# Swapping side chains on a nanobody against an Anaeromyxobacter XRE-family transcriptional regulator

Target: MKVNDRLRAQRTKLGLTDAEVASGAQLSRDEFRDLEQHEDEAVHVLHLRNLRLLCEVLGVDALDLLGIPCASCAGSDVGRSRGGRHDVVRERRVALGLSQADLADRIGFEAGVVDDIERDPDYLERWSAGLVLSLAEVLAVPPQVLLDVRCPKCGR

Starting nanobody, numbered sequentially like the target: DVQLVESGGGSVQAGGSLRLSCAASGKFSGFFKMGWFRQAPGKEREGVAAGYSFFGYTYYADSVKGRFTVSLDNAENTVYLQMNSLKPEDTALYYCAAERLDPMSSSWSWGPNYWGQGTQVTVSS

Backbone model:
């Protein structure tokens, strides 16, 4: 079942209108209708904060909705930092031997963007979910760390 | 600065196949969406297919789903369009397009920053 059909089915199961789901996710009604009409990439275009709210409204797991297996359940260390995801970005960048300018060049942004990511634990909440996944791949960290989500099965 | 160069267009009989290529030249790095638009005579330009530089999701116009496949080679900054089961309705000028992604954008629409000159695809009955 495709993501858009799953969203519609879950909304219907909960007895919610499209307007109610949109309001809870802080999306316009048109934006939410587009999620139900576009098959694959629409949820990846959402800002992470809106994806998080959508998952809360529908009672669904973000990793499952994005099609991402939990790294811990798959036998890998998740690699979280005590300070949060912004510290993981900095620590991983340093471990890769990259300056902020080097990482910025790799991801196609100015060094100030990397500095913002590393200083503000909530900066990535305004990024599209798909770009957060891409950043996680560049840094070779499990996506759940940068998405700042916990697996519902193992809590990691 | 950045230039997109298409190749692979031509003429083919209905039911045939063509493979388009588009290479980005110049300084073109980072997260981007690349793909194809087409414009038939007297019609508006329409999106055909696109992919992302660092994750495996693609999208297709309904009229080409199951027949066309887009793929990206991130190492070469090149996008391909494999077109199978071609129909006369696929006759158009095909443009390579790229958008440097803005992480703060929530737009569903594709807003390319860079365009190729286009390559003609002609499908005969």
């Amino acid at each position: 079942m495709k993501v858009n059909d799953r969203l519609r089915a879950q909304r219907t199961k909960l007895g919610l209108t499209d307007a109610e789901v949109a309001s809870g996710a802080q999306l316009s009604r048109d934006e939410f209708r587009d999620l139900e009409q576009h098959e694959d990439e629409a949820v990846h275009v959402l800002h992470l904060r809106n994806l998080r709210l959508l998952c809360e409204v529908l009672g669904v797991d973000a990793l499952d909705l994005l099609g991402i297996p939990c790294a811990s359940c798959a036998g890998s260390d998740v690699g979280r930092s005590r300070g949060g995801r912004h510290d993981v970005v900095r620590e991983r960048r340093v471990a890769l031997g990259l300056s902020q300018a080097d990482l910025a060049d790799r991801i196609g942004f100015e060094a100030g963007v990397v500095d913002d990511i590393e200083r503000d634990p909530d900066y990535l909440e305004r990024w599209s979910a798909g770009l957060v996944l891409s950043l996680a791949e560049v840094l070779a960290v499990p996506p759940q760390v940068l998405l700042d989500v916990r697996c519902p099965k193992c809590g990691r | 600065d950045v230039q997109l160069v298409e190749s692979g267009g031509g003429s083919v009989q209905a039911g045939g196949s063509l493979r388009l290529s588009c290479a980005a030249s110049g300084k073109f790095s980072g997260f981007f969406k690349m793909g194809w638009f087409r414009q038939a005579p007297g019609k508006e330009r329409e999106g055909v297919a696109a992919g992302y530089s660092f994750f495996g999701y693609t999208y297709y116009a309904d009229s080409v789903k199951g027949r066309f496949t887009v793929s990206l080679d991130n190492a070469e900054n090149t996008v391909y369009l494999q077109m199978n089961s071609l129909k006369p309705e696929d006759t158009a000028l095909y443009y390579c397009a790229a958008e440097r992604l803005d992480p703060m954008s929530s737009s569903w629409s594709w807003g390319p920053n860079y365009w190729g000159q286009g390559t003609q695809v002609t499908v005969s009955s």

All structures and binding outcomes here come from computational prediction, not measurement.

## F31D, F54L, G56S and M104T

Modeling suggests that with these swaps the binder loses affinity relative to the starting design, our first reference. The variant has no reliable placement, so we reason from the old contacts. The binder's Phe31 in CDR1 lies against target Ile107, Phe109, Leu131 and Ser134. Burying aspartate in that largely hydrophobic patch is probably costly, although the other swaps could contribute.

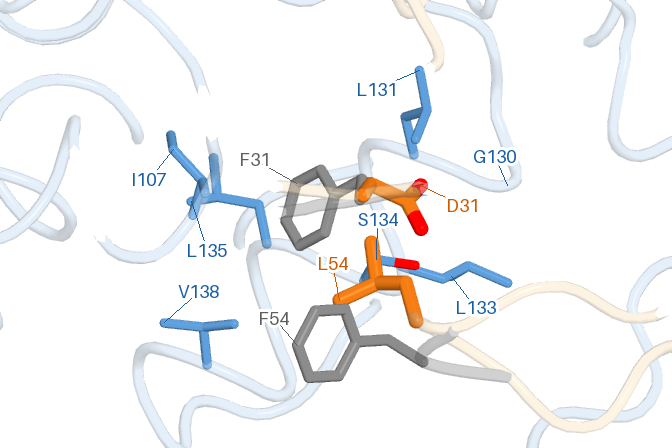
F31D and F54L overlaid on the earlier pose near target Ile107, Leu131 and Ser134, with old side chains gray, new ones orange and target residues blue. Dashes in these pictures mark polar contacts in a single prediction; the text counts only contacts that most of the models share.

## F55Q

The F55Q variant's predicted binding parallels the reference, which stays. In CDR2, Phe55 rests on target Gly130, whereas glutamine only grazes Gly130 and Ser134. Elsewhere, binder Trp108 gains a hydrogen bond to target Asp34, and binder Pro103 loses its backbone bond to target Ser128, changes that may offset each other.

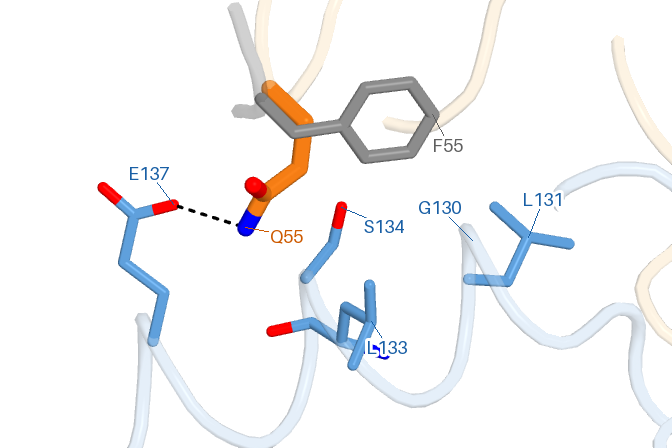
F55Q beside target Gly130 and Ser134.

## F54V and M104T

In silico, affinity improves with F54V and M104T, and this variant becomes the reference. Val54 keeps phenylalanine's contact with target Ser134. In CDR3, Thr104 gives up methionine's backbone hydrogen bond to target His47 but touches Tyr123 as well as Arg126.

The binder's Phe55 now reaches target Val45, and its Gly56 and Tyr57 hydrogen-bond to target Glu41 and Asp34 respectively, although Pro103 loses its bond to target Ser128. Smaller side chains may let the loops settle closer, but neither swap can be credited alone.

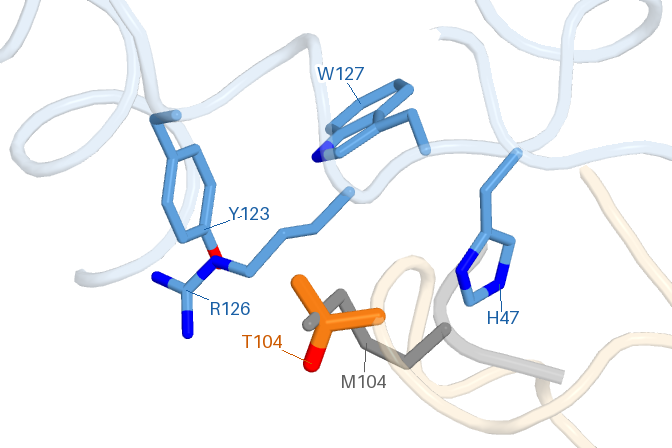
M104T among target His47, Tyr123, Arg126 and Trp127.

## K27Y, V54M, Y57D and W108F

Once these swaps are made, the binder is expected to grip far more loosely than the reference, and no dependable pose emerges. Binder Tyr57 and Trp108 both hydrogen-bond to target Asp34. Y57D brings a like charge toward that acid, while W108F removes the indole's donor. Either could matter.

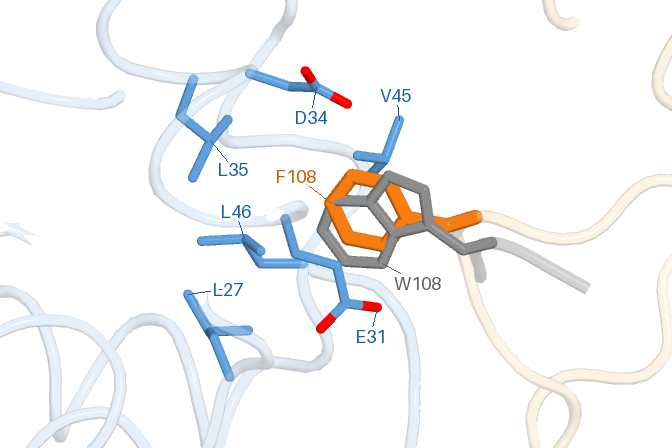
W108F near target Glu31, Asp34, Leu35 and Leu46.

## F55Y, G56S, P103A and S107N

Modeling suggests a large loss of affinity for this combination, with no settled pose. The binder's Pro103 sits against target Phe109 and Trp127, and alanine offers those rings less surface and the loop less rigidity. Serine might also disturb the backbone bond from binder Gly56 to target Glu41.

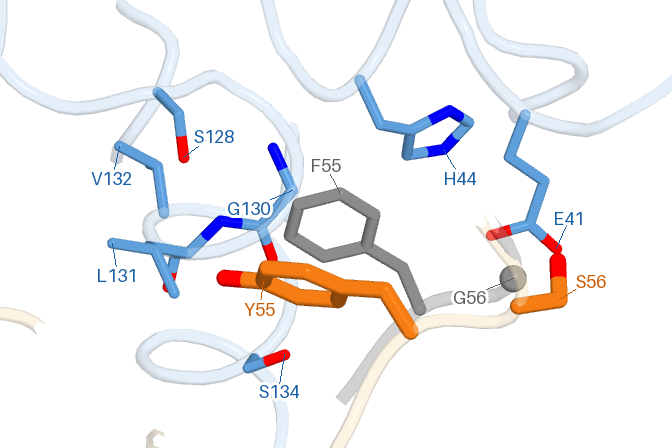
F55Y and G56S overlaid on the earlier pose near target Glu41, His44 and Gly130.

## F31L, F55L, Y57M and S105T

This variant's predicted binding falls far below the reference, and its position is uncertain. Aliphatic chains replace the binder's rings at 31, 55 and 57, and methionine cannot reproduce Tyr57's hydrogen bond to target Asp34. Hydrophobicity alone seems insufficient to preserve the fit.

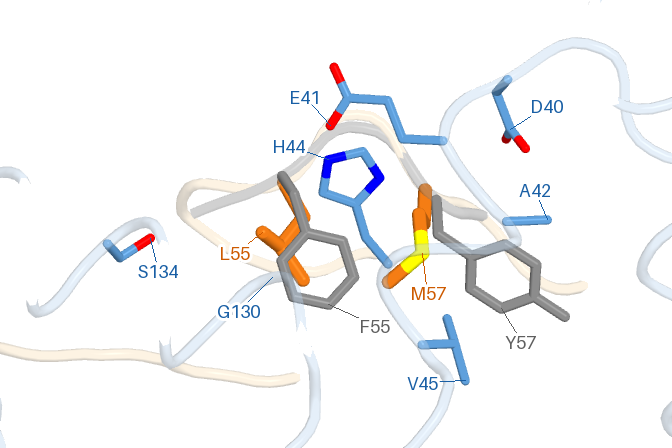
Y57M and F55L overlaid on the earlier pose near target Ala42, His44 and Val45.

## G56E, T58I, S107R and W108F

In silico, this variant's affinity declines, leaving no trustworthy pose. G56E puts an acid where the binder's backbone bonds to target Glu41, which may cause repulsion. S107R puts a long, charged chain where serine nestles against target Val45.

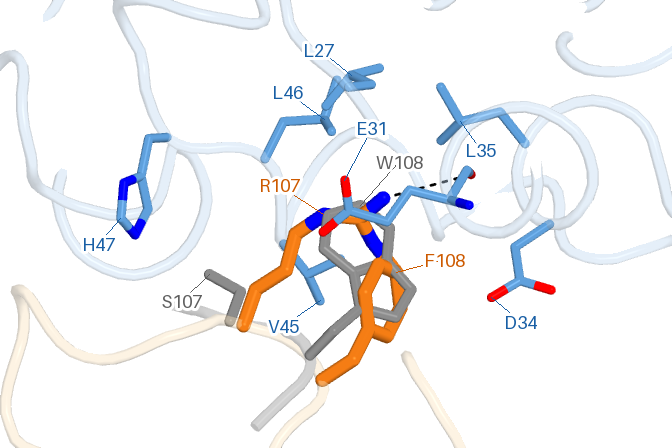
W108F and S107R near target Leu35, Val45, Leu46 and His47.

## Y52V, L101S, P103S and S106A

With these swaps, the binder is expected to hold on far more weakly and cannot be placed reliably. Its Tyr52 and Ser106 make only glancing contact, but Leu101 meets target Leu131, and Pro103 meets target Phe109 and Trp127. Offering serines to that nonpolar surface is the likelier problem.

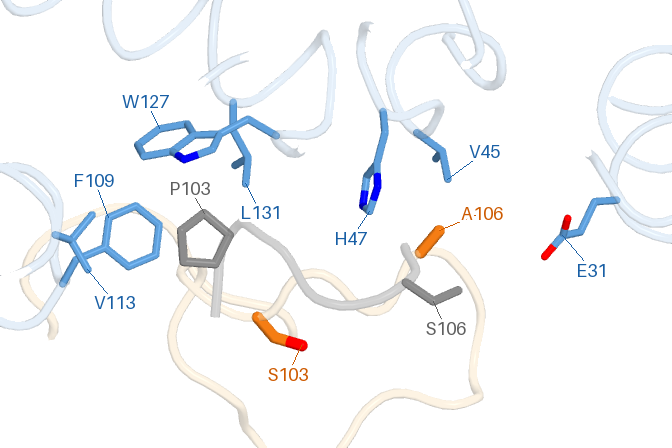
P103S and S106A overlaid on the earlier pose near target His47, Phe109 and Trp127.

## F55S

Modeling suggests that F55S sharply lowers affinity, and the pose becomes uncertain. In this reference, binder Phe55 spans target His44, Val45 and Gly130, and serine is probably too small to cover them. Glutamine was tolerated before the ring had gained its contact with Val45.

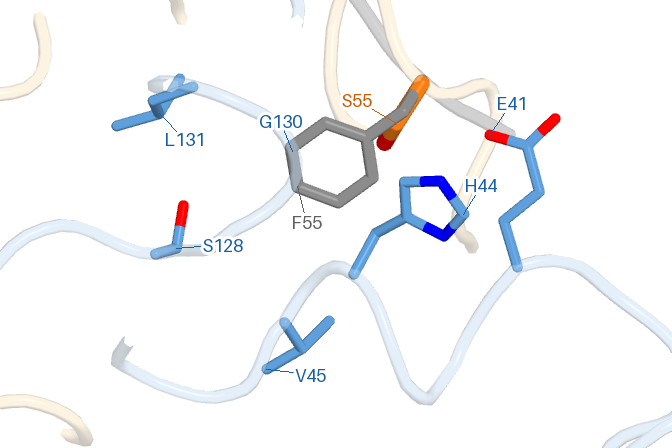
F55S overlaid on the earlier pose near target His44, Val45 and Gly130.

## F31L and S107T

This pair's predicted binding greatly underperforms the reference, without a credible pose. Leucine may fill the patch around target Phe109 and Leu131 less well than Phe31 does. Threonine's branch could also disturb binder Ser107's hydrogen bond to the backbone of target Val45.

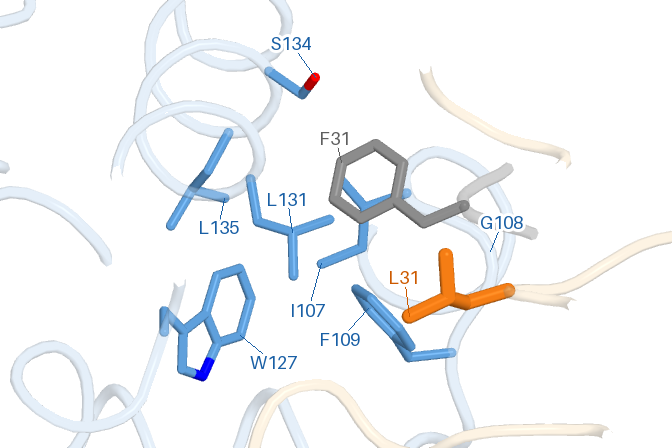
F31L among target Ile107, Phe109, Leu131 and Ser134.

## F55V

In silico, the F55V variant's affinity drops steeply, and its placement is unresolved. Valine is hydrophobic but short, so, like serine, it may be unable to bridge target His44, Val45 and Gly130.

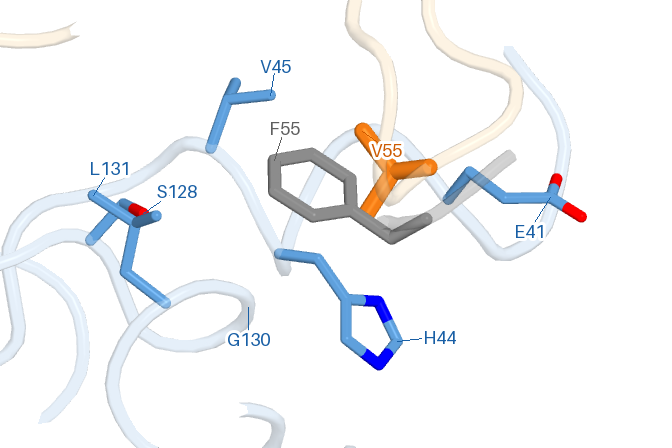
F55V near target His44, Val45 and Gly130.

## G111N

Once G111N is made, the binder is expected to grip more tightly, and this variant becomes the reference. Neither glycine nor asparagine at this CDR3 position touches the target consistently, so contacts do not explain the gain.

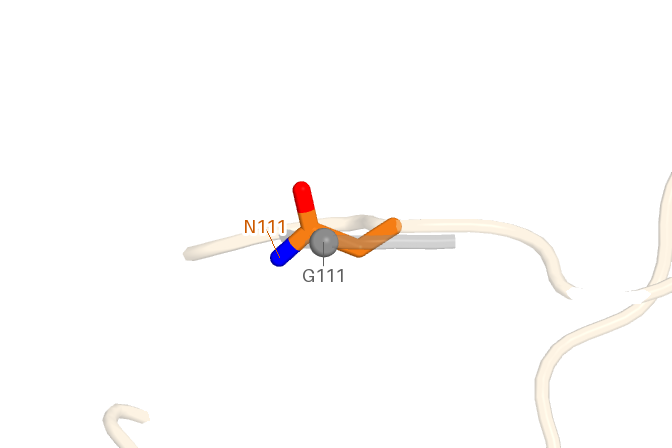
G111N, with no target residue close enough to draw.

## F31Y, Y52M, L101V and S105Q

Modeling suggests that these swaps cost a great deal of affinity, and no clear pose results. F31Y adds a hydroxyl to a ring in mostly nonpolar surroundings, and L101V shortens the side chain touching target Leu131. Both could weaken the same patch.

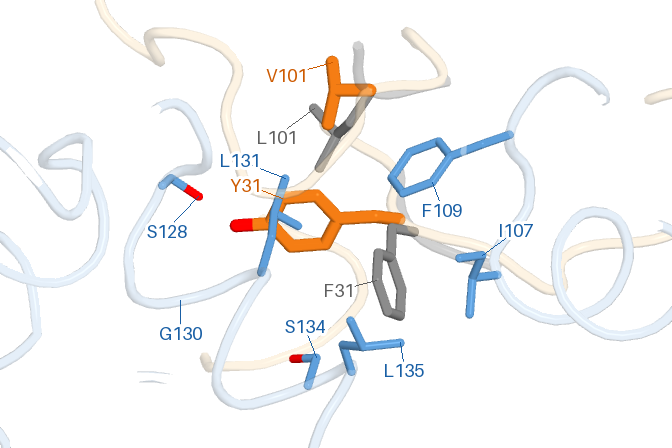
F31Y and L101V overlaid on the earlier pose near target Ile107, Phe109 and Leu131.

## F55D, S105D, S107L and W108F

This variant's predicted binding outperforms the reference, which it replaces. The pose shifts. Asp55 hydrogen-bonds to target His44 and lies against Gly130 and Leu131, perhaps compensating for the missing ring in a way serine and valine did not. Asp105 keeps serine's backbone bond to target His47. Leu107 gives up serine's hydrogen bond but stays against target Val45. Phe108 loses tryptophan's bond to target Asp34, yet adds Leu27 and Leu35 to its contacts with Glu31, Val45 and Leu46.

Elsewhere, binder Val54, Tyr57 and Tyr59 meet target Phe109, His44 and His38 respectively, while the bonds from binder Gly56 and Tyr57 to target Glu41 and Asp34 disappear. The gain belongs to the whole set: W108F also appeared in variants predicted to be weaker.

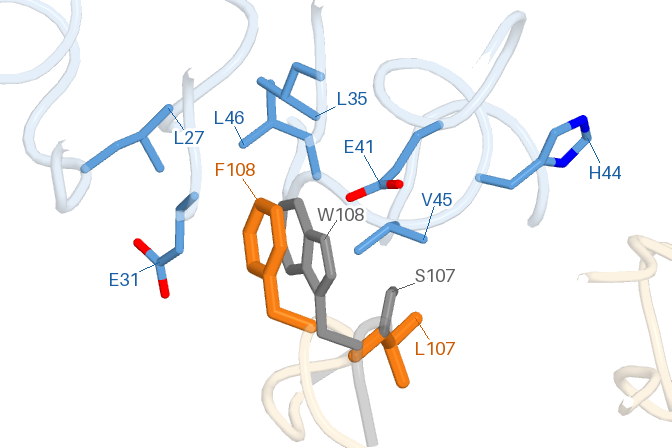
W108F and S107L beside target Leu27, Leu35, Val45 and Leu46.

## R100K, D102N, D105N and L107P

In silico, affinity falls far below the new reference, with no convincing pose. Binder Arg100 and Asp102 only brush the target. Proline at 107 removes leucine's reach toward target Val45 and constrains the backbone, possibly disturbing the nearby bond from binder Asp105 to target His47.

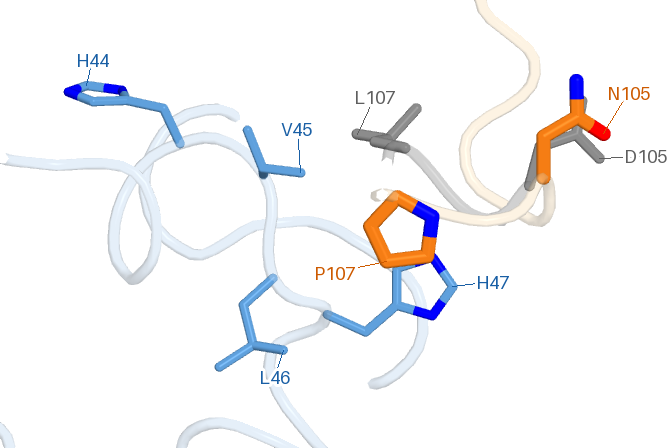
L107P and D105N near target Val45 and His47.

## S53T and L107P

With this pair, the binder is expected to grip far more loosely, again without a reliable placement. Its Ser53 has no lasting target contact, so suspicion falls on the recurring proline, though that swap is never tested alone.

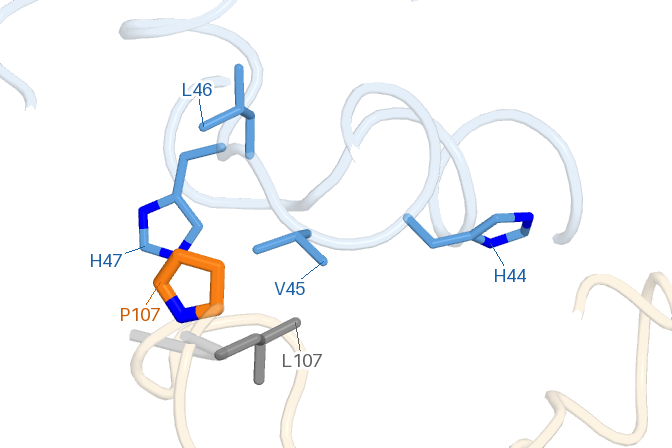
L107P beside target His44, Val45 and Leu46.

## G30Y and S106T

Modeling suggests that these swaps greatly weaken binding. Tyr30 reaches target Ile107 and Val138, where glycine only skimmed the neighboring loop, and Thr106, like serine, just brushes target His47. The pose shifts: binder Phe31 and Tyr52 gain contacts, but Val54 leaves target Phe109 and Leu131, and Asp55 loses its bond to target His44. The new contacts apparently do not repay those losses.

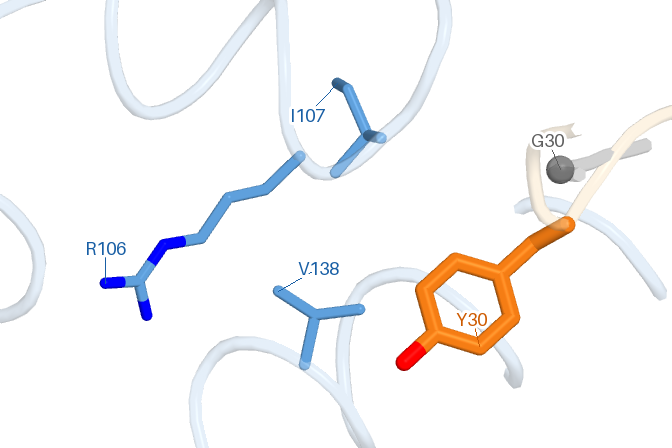
G30Y near target Ile107 and Val138, with the old binder overlaid on the new pose.

## F31T, Y57S, R100Y and L107I

This variant's predicted binding trails far behind the reference, and its pose is undetermined. F31T removes the ring against target Phe109 and Leu131, and Y57S removes the one against target His44. The small polar replacements probably leave both sites poorly covered.

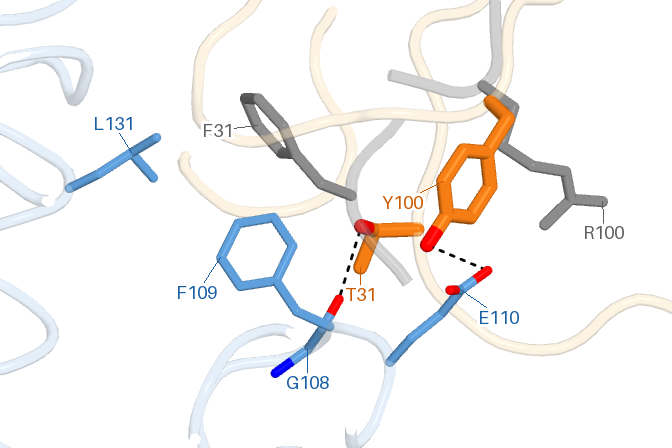
F31T and R100Y near target Phe109, Glu110 and Leu131.

## What this target wants from a binder

The best design carries F54V, F55D, M104T, S105D, S107L, W108F and G111N. It is predicted to bind far better than the start, with moderate confidence in its interface.

Final sequence: DVQLVESGGGSVQAGGSLRLSCAASGKFSGFFKMGWFRQAPGKEREGVAAGYSVDGYTYYADSVKGRFTVSLDNAENTVYLQMNSLKPEDTALYYCAAERLDPTDSLFSWNPNYWGQGTQVTVSS

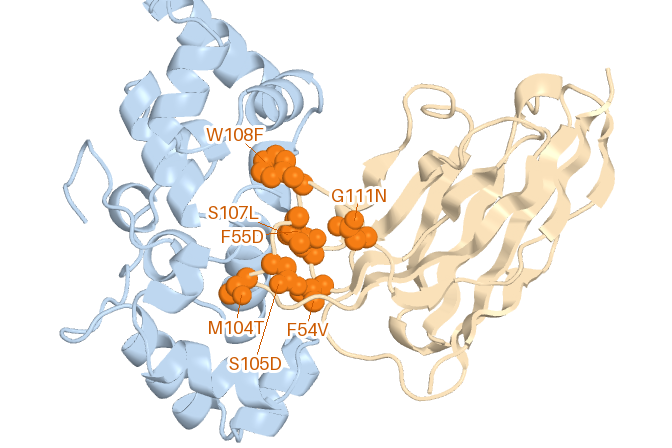
The final complex, with the target pale blue, the binder pale orange and changed side chains as orange spheres.

The predictions favor nonpolar cover for target Phe109, Trp127 and Leu131, supplied by the binder's Phe31, Val54 and Pro103. They also favor leucine at 107 with phenylalanine at 108, against the patch formed by target Leu27, Leu35, Val45 and Leu46.

The target's histidines suit polar or aromatic partners. Binder Asp55 and Tyr57 engage His44, Tyr59 hydrogen-bonds to His38, and Thr104 and Asp105 make backbone bonds to His47. Asparagine at 111 is favored without an evident contact.

The clearest swaps to avoid are serine or valine at 55, each tested alone before the pose shifted. Replacing Phe31, Tyr57 or Pro103, putting proline at 107 and adding bulk at 30 also look unfavorable, but that evidence comes only from combined swaps.